# Reading mutations in a nanobody against the toxin YoeB

The target is the toxin YoeB from Streptomyces coelicolor: MRITFTSHGWEDYVHWAESDRKVTKRINRLIADIARDPFKGVGKPEPLKGDLSGYWSRRIDDTHRLVYKPTDDQLVIVQARYHY

The starting binder is a nanobody (VHH): ELQLVESGGGLVQAGGSLTVSCAASGRGFSTAYLAWSRQAPGKERELVAGINSDGSTNYADTVKGRFTISRDNAKNTLYLQMNSLKPEDTAMYYCAAFVLYYGDNDDGLLYWGQGTQVTVSG

Co-folded model of the target and the binder:
Amino acid sequence: MRITFTSHGWEDYVHWAESDRKVTKRINRLIADIARDPFKGVGKPEPLKGDLSGYWSRRIDDTHRLVYKPTDDQLVIVQARYHY
Amino acid sequence: ELQLVESGGGLVQAGGSLTVSCAASGRGFSTAYLAWSRQAPGKERELVAGINSDGSTNYADTVKGRFTISRDNAKNTLYLQMNSLKPEDTAMYYCAAFVLYYGDNDDGLLYWGQGTQVTVSG
Repeated sequence: MRITFTSHGWEDYVHWAESDRKVTKRINRLIADIARDPFKGVGKPEPLKGDLSGYWSRRIDDTHRLVYKPTDDQLVIVQARYHY
Repeated sequence: ELQLVESGGGLVQAGGSLTVSCAASGRGFSTAYLAWSRQAPGKERELVAGINSDGSTNYADTVKGRFTISRDNAKNTLYLQMNSLKPEDTAMYYCAAFVLYYGDNDDGLLYWGQGTQVTVSG
């Protein structure tokens, strides 16, 4: 499974990479686990509803979520900061 | 352990064209998500374009139709062809690579170059 980013997802990821090593390590672990199985694993995977149907979330911490869209051949990271 | 070096920046007149390049050394280029980001003075760094290992691309709205990202895995080189340049495109352009590994996931998944300056006059 290939990893790609939206502009927002990339900006969020870069924010963490420049400001918080611990959060960055958590996000990297989540991304690796999603690449193995997008629907099961660490961080309480949940499908999203409404305007975000087709998207999933994993928990970074109490405040922040990793939001992603799995497709047949790629994983799109759309958000890695705040709650959706 | 990927090292990235940008080149090809310079001064160009509005409406002109320029290609910037990013040469990579080390492991992981062929499997990486690669991106060009840019930072203008006083602004945050922003994504310009990205390209996945299968060649699929994404672009910021501000550059769609004008910029083309490409990669040559045989040469370990990432390119950005910039056409119809505007003064607003003036920035330091950075090459980035995101490399996914399974196992011990630390801060070593994201690699940056030092940047190449593009200045658009006119």

Residues are numbered sequentially along each chain, not by an antibody scheme. Nothing here is measured in an assay: all structures and effects on binding are a model's predictions.

The site on YoeB includes a strand from R2 to F5, nearby Q74, a helix carrying W10, Y13 and V14, and a helical stretch from K25 to R36. The binder's Y33, A35 and A96 gather around target W10, joined by framework residues. Its CDR2 loop lies beside target R2, while CDR3 reaches across the helices.

## 1. L to I at position 100, N to D at position 105

In CDR3, L100 rests against target I3 and A32, and N105 has no lasting contact. The modelled interaction probably gets weaker, so the starting design stays.

I100 keeps only target I3, while D105 forms a salt bridge with target R29. Binder D54 also loses its bridge to target R2. Either mutation could be responsible.

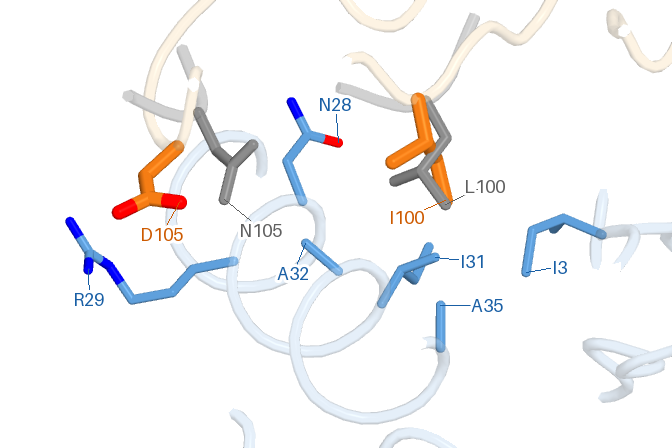
L to I at position 100 and N to D at position 105 near target I3, R29 and A32, with old side chains gray, new ones orange and target residues blue. The close-ups each come from a single predicted structure, whose polar contacts are dashed; the description keeps to bonds found in a majority of the models.

## 2. N to D at position 52

N52 in CDR2 lies against target R2. The mutant brings a predicted gain and becomes the best design so far.

D52 makes a salt bridge with R2 and a hydrogen bond to target Q74. Aspartate adds negative charge with little change in shape, which plausibly suits the arginine in this version of the loop.

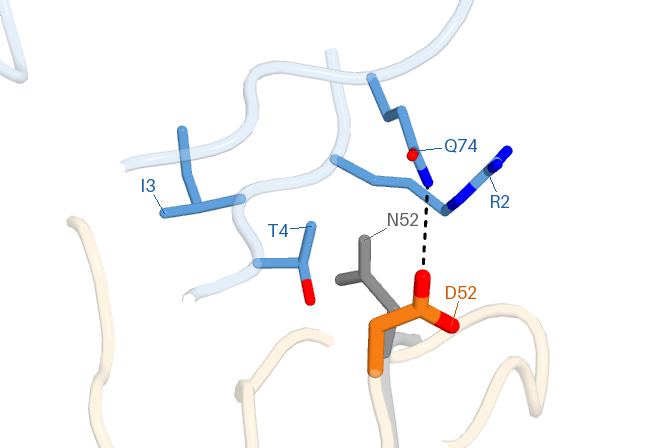
N to D at position 52, beside target R2, T4 and Q74.

## 3. D to P at position 106, G to A at position 108

Binder D106 only grazes target K25 and N28, and G108 has no steady partner. Predicted binding is about the same, and neither mutation is kept.

P106 meets target A32. A108 touches target N28 and hydrogen-bonds to it through the backbone, but binder L109 lets go of N28, so the changes may cancel.

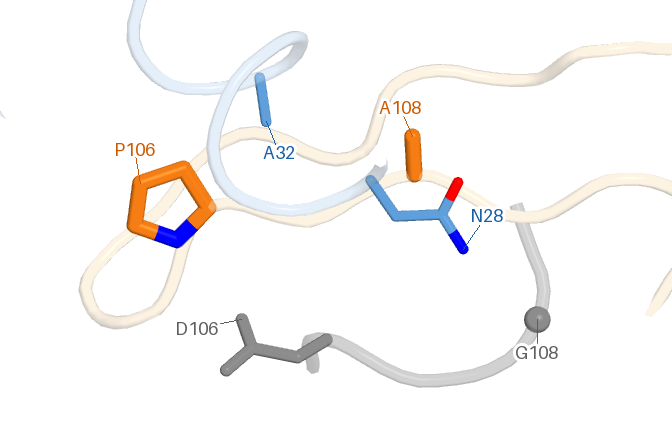
D to P at position 106 and G to A at position 108 near target N28 and A32, with the old binder overlaid on the new pose.

## 4. D to G at position 106

This mutation removes the side chain of D106, which skims target K25 and N28. The modelled interaction holds level, and D106 stays.

G106 is just as peripheral. Binder G103 and D104 pick up polar contacts with target R36, while F98 and L109 lose some packing. A more flexible loop may simply trade contacts.

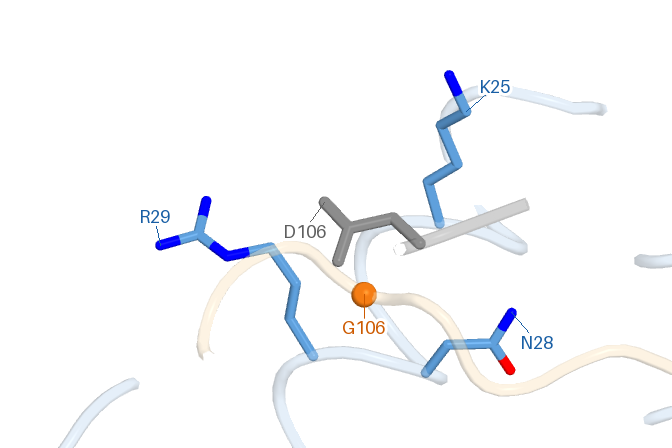
D to G at position 106, near target K25, N28 and R29.

## 5. Y to P at position 33, D to P at position 106

Y33 in CDR1 covers target T4, F5 and W10 and hydrogen-bonds to the F5 backbone, whereas D106 sits at the fringe. The predicted loss is large, and the mutant is dropped.

The model cannot place the binder reliably. Since P106 is tolerated in mutant 3, suspicion falls on P33, which removes the aromatic ring and constrains the backbone.

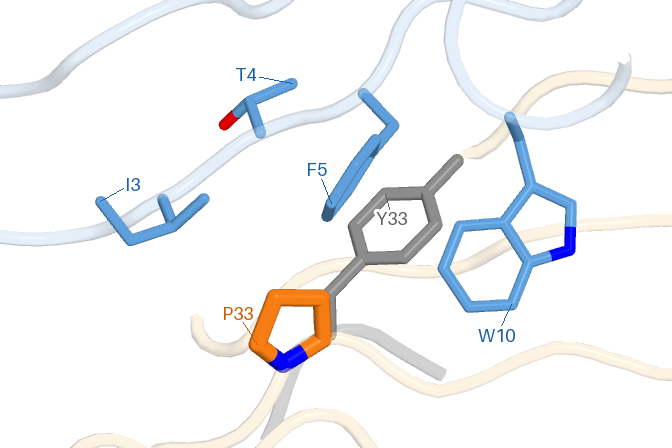
Y to P at position 33, with target T4, F5 and W10.

## 6. S to Y at position 53, L to I at position 100

Binder S53 hardly reaches target R2, and L100 contacts target I3 and A32. With both changed, the modelled interaction gets much weaker, so neither is retained.

Y53 leans on R2, I100 loses A32, and binder Y33 gives up its hydrogen bond to target F5. The added bulk may disturb the fit along the strand, though the mutations cannot be separated here.

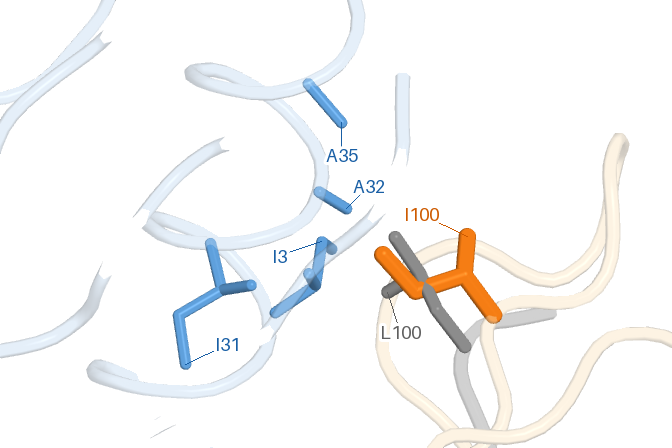
L to I at position 100, among target I3, I31 and A32.

## 7. A to W at position 96

The methyl group of binder A96 sits against target W10. A large predicted loss follows, and alanine stays.

No dependable bound arrangement emerges. The likely cause is crowding, since a tryptophan here would compete for the space that the target's own tryptophan fills.

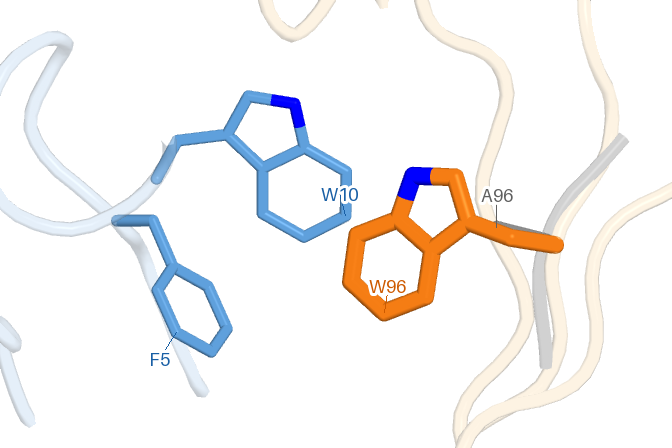
A to W at position 96 near target F5 and W10, with the old binder overlaid on the new pose.

## 8. F to M at position 98

F98 in CDR3 nestles among target I3, F5, Y13 and I31. Modelled binding is far weaker, so phenylalanine remains.

M98 holds the rest of this patch but misses I3, and binder Y33 loses its hydrogen bond to target F5. Methionine is hydrophobic too, but its flexible chain probably cannot fill the space as a flat, rigid ring does.

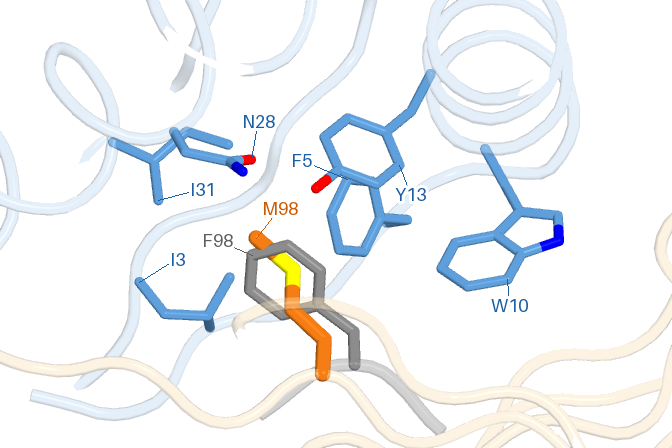
F to M at position 98, among target I3, F5, Y13 and I31.

## 9. A to I at position 35

Binder A35 touches target W10. The mutant shows a large predicted loss and is set aside.

The model finds no convincing placement. Isoleucine branches close to the backbone and probably leaves too little room for the target's ring.

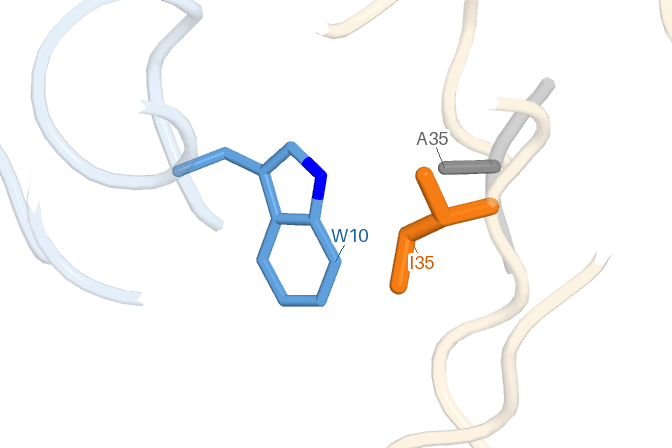
A to I at position 35, next to target W10.

## 10. D to G at position 54

D54 in CDR2 lies against target R2 and forms a salt bridge with it. The modelled interaction gets stronger, and G54 joins D52 in the best design so far.

G54 scarcely reaches R2, but binder D52 now meets target T4 and binder F98 meets target W10, although binder S37 and W112 lose their W10 contacts. With D52 already pairing with R2, a second acid may be dispensable, and glycine may let the loop settle.

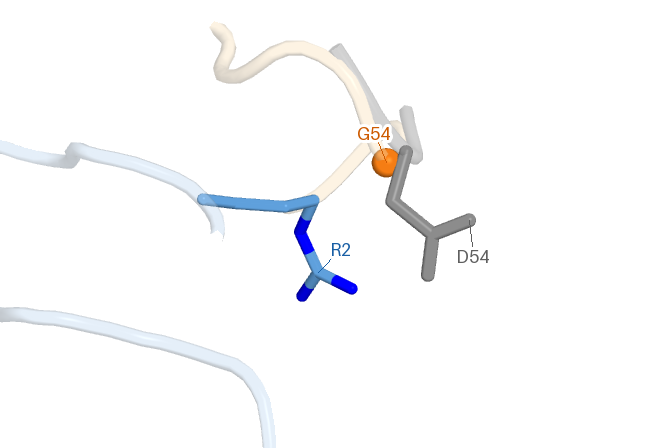
D to G at position 54, beside target R2.

## 11. L to D at position 109

L109 in CDR3 rests on target N28. Predicted binding hardly moves, and the mutant is not adopted.

D109 only brushes N28. Hydrogen bonds appear elsewhere, while binder F98 loses some packing. The leucine seems to contribute little at this polar spot.

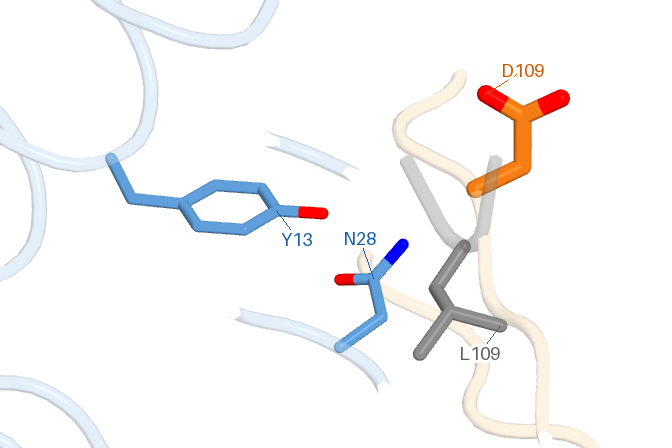
L to D at position 109, near target Y13 and N28.

## 12. Y to H at position 33

Binder Y33 spans target T4, F5 and W10 and hydrogen-bonds to the F5 backbone. The prediction is essentially unchanged, so tyrosine stays.

H33 reproduces all these contacts. Together with the proline mutant, this suggests that the position needs a flat ring able to hydrogen-bond.

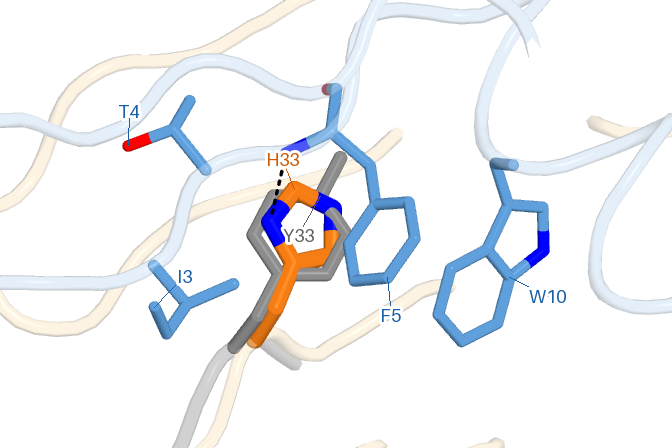
Y to H at position 33, with target T4, F5 and W10.

## 13. N to R at position 105, L to D at position 109

Binder N105 has no regular partner, and L109 touches target N28. The result is a slight predicted loss, and the pair is left behind.

Neither new residue holds on to the target, and salt bridges to target E18 and R21 disappear. D109 alone is neutral, which points to R105. Its positive charge may be unwelcome near this arginine-rich surface.

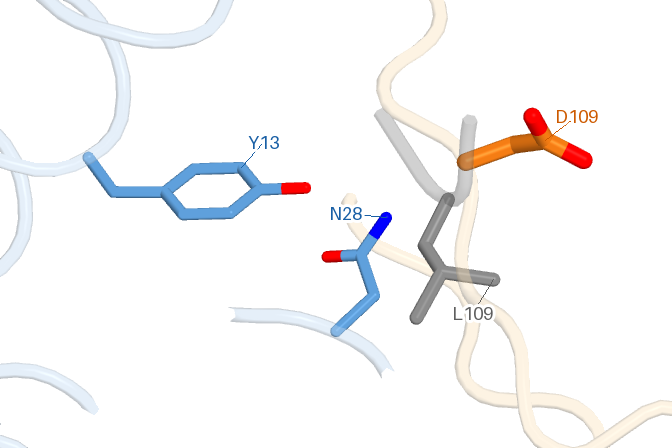
L to D at position 109, with target Y13 and N28.

## 14. L to I at position 100, L to D at position 109

Binder L100 now contacts target I3, I31 and A32, and L109 lies on target N28. Together the mutations strengthen the modelled interaction, and both enter the best design so far.

I100 keeps the same partners, while D109 makes only glancing contact. Binder Y33 gains target I3, and binder D106 bridges to target R36. As D109 alone is neutral, I100 probably contributes, by itself or through the pairing. In mutants 1 and 6 it misses A32, so its value may depend on the surrounding sequence.

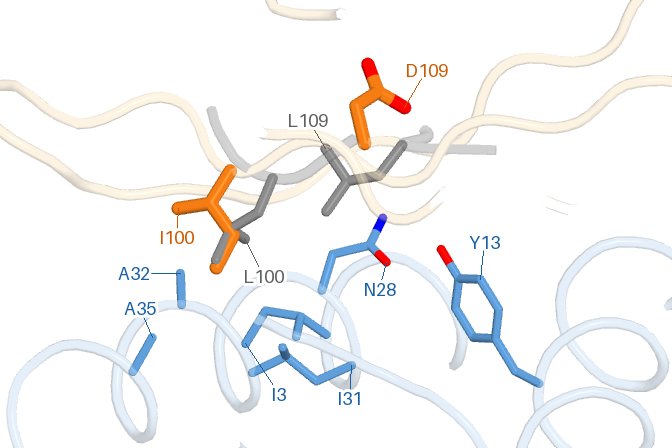
L to I at position 100 and L to D at position 109, near target I3, N28, I31 and A32.

## 15. D to Q at position 107

D107 in CDR3 lies against target R29 and forms a salt bridge with it. The model predicts no real change, and D107 is retained.

Q107 merely skirts target A32, while binder G103 and D106 add contacts with target R36. These may offset the lost bridge.

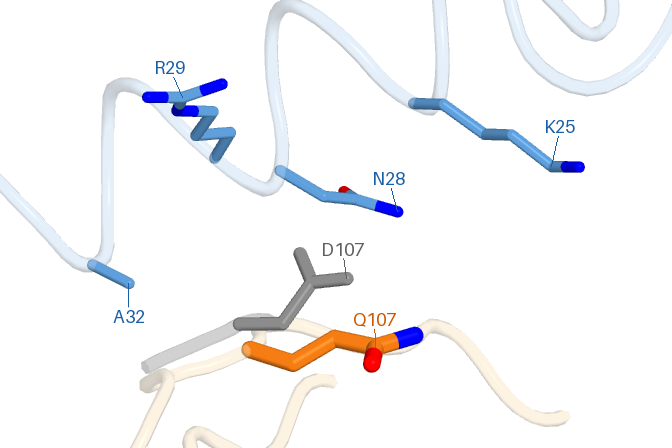
D to Q at position 107, near target R29 and A32.

## 16. A to W at position 35, S to W at position 56

Binder A35 adjoins target W10, and S56 hydrogen-bonds to target Q74. Predicted binding falls sharply, and the mutant is discarded.

W35 contacts target F5 and W10, and W56 meets target R2 and T4. However, the binder shifts, pulling its Y33 off T4 and F5. Given mutant 9, crowding at position 35 is the likelier cause.

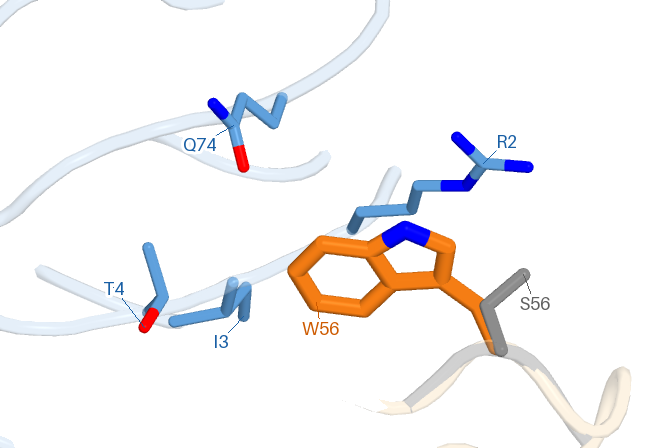
S to W at position 56 near target R2, T4 and Q74, with the old binder overlaid on the new pose.

## 17. Y to H at position 33, D to N at position 52

Binder Y33 covers target I3 to F5 and W10, while D52 bridges to target R2 and contacts T4 and Q74. The modelled interaction is comparable, and neither mutation is carried forward.

H33 preserves the bond to the target F5 backbone. N52 loses the salt bridge but hydrogen-bonds to target T4 and Q74, which may compensate. The charge favored in mutant 2 appears optional in this setting.

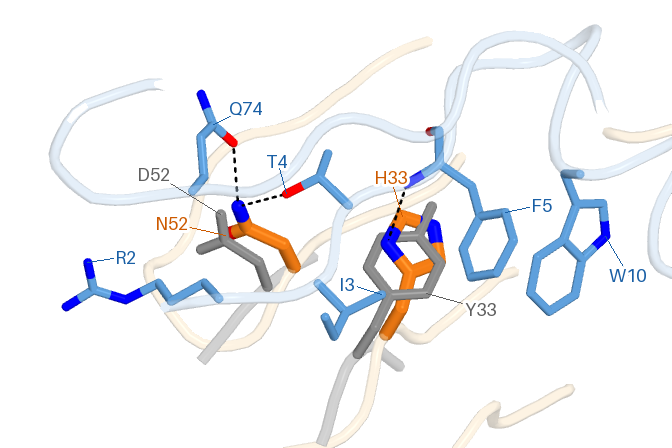
Y to H at position 33 and D to N at position 52, with target R2, T4, F5, W10 and Q74.

## 18. S to Y at position 56

S56 in CDR2 makes a hydrogen bond to target Q74. Neither a gain nor a loss is predicted, so serine stays.

Y56 lays its ring against Q74, and CDR3 loses salt bridges to target R29 and R36. This edge of the site apparently has room for bulk.

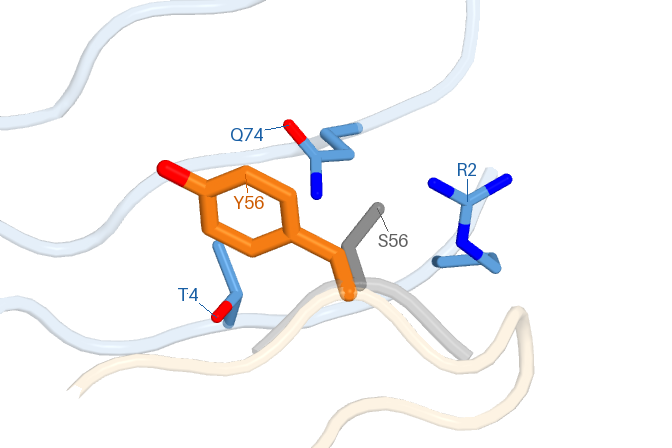
S to Y at position 56, near target R2, T4 and Q74.

## 19. A to Y at position 35

Binder A35 sits against target W10 and is mutated alone here. The modelled interaction becomes much weaker, and alanine is kept.

Y35 touches target F5 and hydrogen-bonds to the target I3 backbone, but the binder moves and its Y33 leaves T4 and F5. The new contacts seem unable to repay the disruption of the central fit.

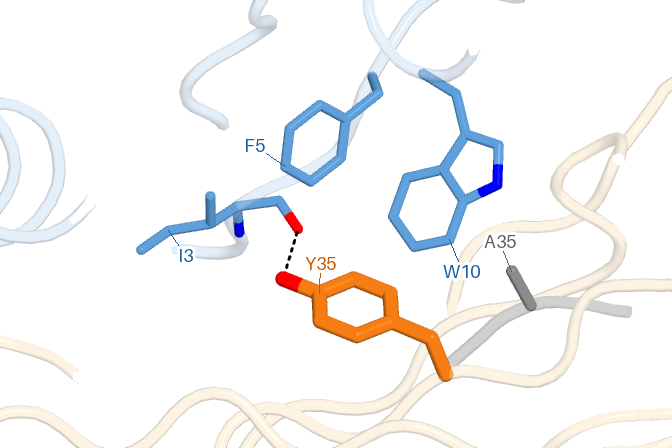
A to Y at position 35, with target I3, F5 and W10.

## The resulting design

Mutant 14 is the best overall: ELQLVESGGGLVQAGGSLTVSCAASGRGFSTAYLAWSRQAPGKERELVAGIDSGGSTNYADTVKGRFTISRDNAKNTLYLQMNSLKPEDTAMYYCAAFVIYYGDNDDGDLYWGQGTQVTVSG

It carries N to D at position 52, D to G at position 54, L to I at position 100 and L to D at position 109. Its interface is modelled with confidence, and its predicted interaction is far stronger than that of the starting design.

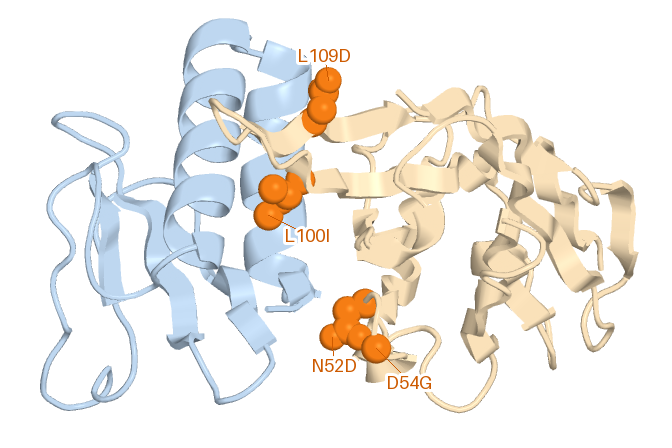
The final complex, with the target pale blue, the binder pale orange and side chains that differ from the start as orange spheres.

## What YoeB wants from a binder

The predictions favor a binder that leaves room for target W10, with alanine at positions 35 and 96 and with L47 and L110 alongside. Binder position 33 suits a ring that can hydrogen-bond to the target F5 backbone, either tyrosine or histidine. The hydrophobic patch around target I3 and I31 favors phenylalanine at binder position 98 and a branched aliphatic residue at 100, where isoleucine does best in the company of D109.

Near target R2 and Q74, the favored CDR2 has a small polar residue at 52 and glycine at 54. Binder positions 56 and 106 to 109 are more forgiving, and individual salt bridges at the rim are a poor guide to predicted strength.

The predictions argue against bulk at binder positions 35 and 96 and against replacing the ring at 98 with methionine. Less certainly, because they appear only in paired mutations, proline at 33, tyrosine at 53 and arginine at 105 are also best avoided.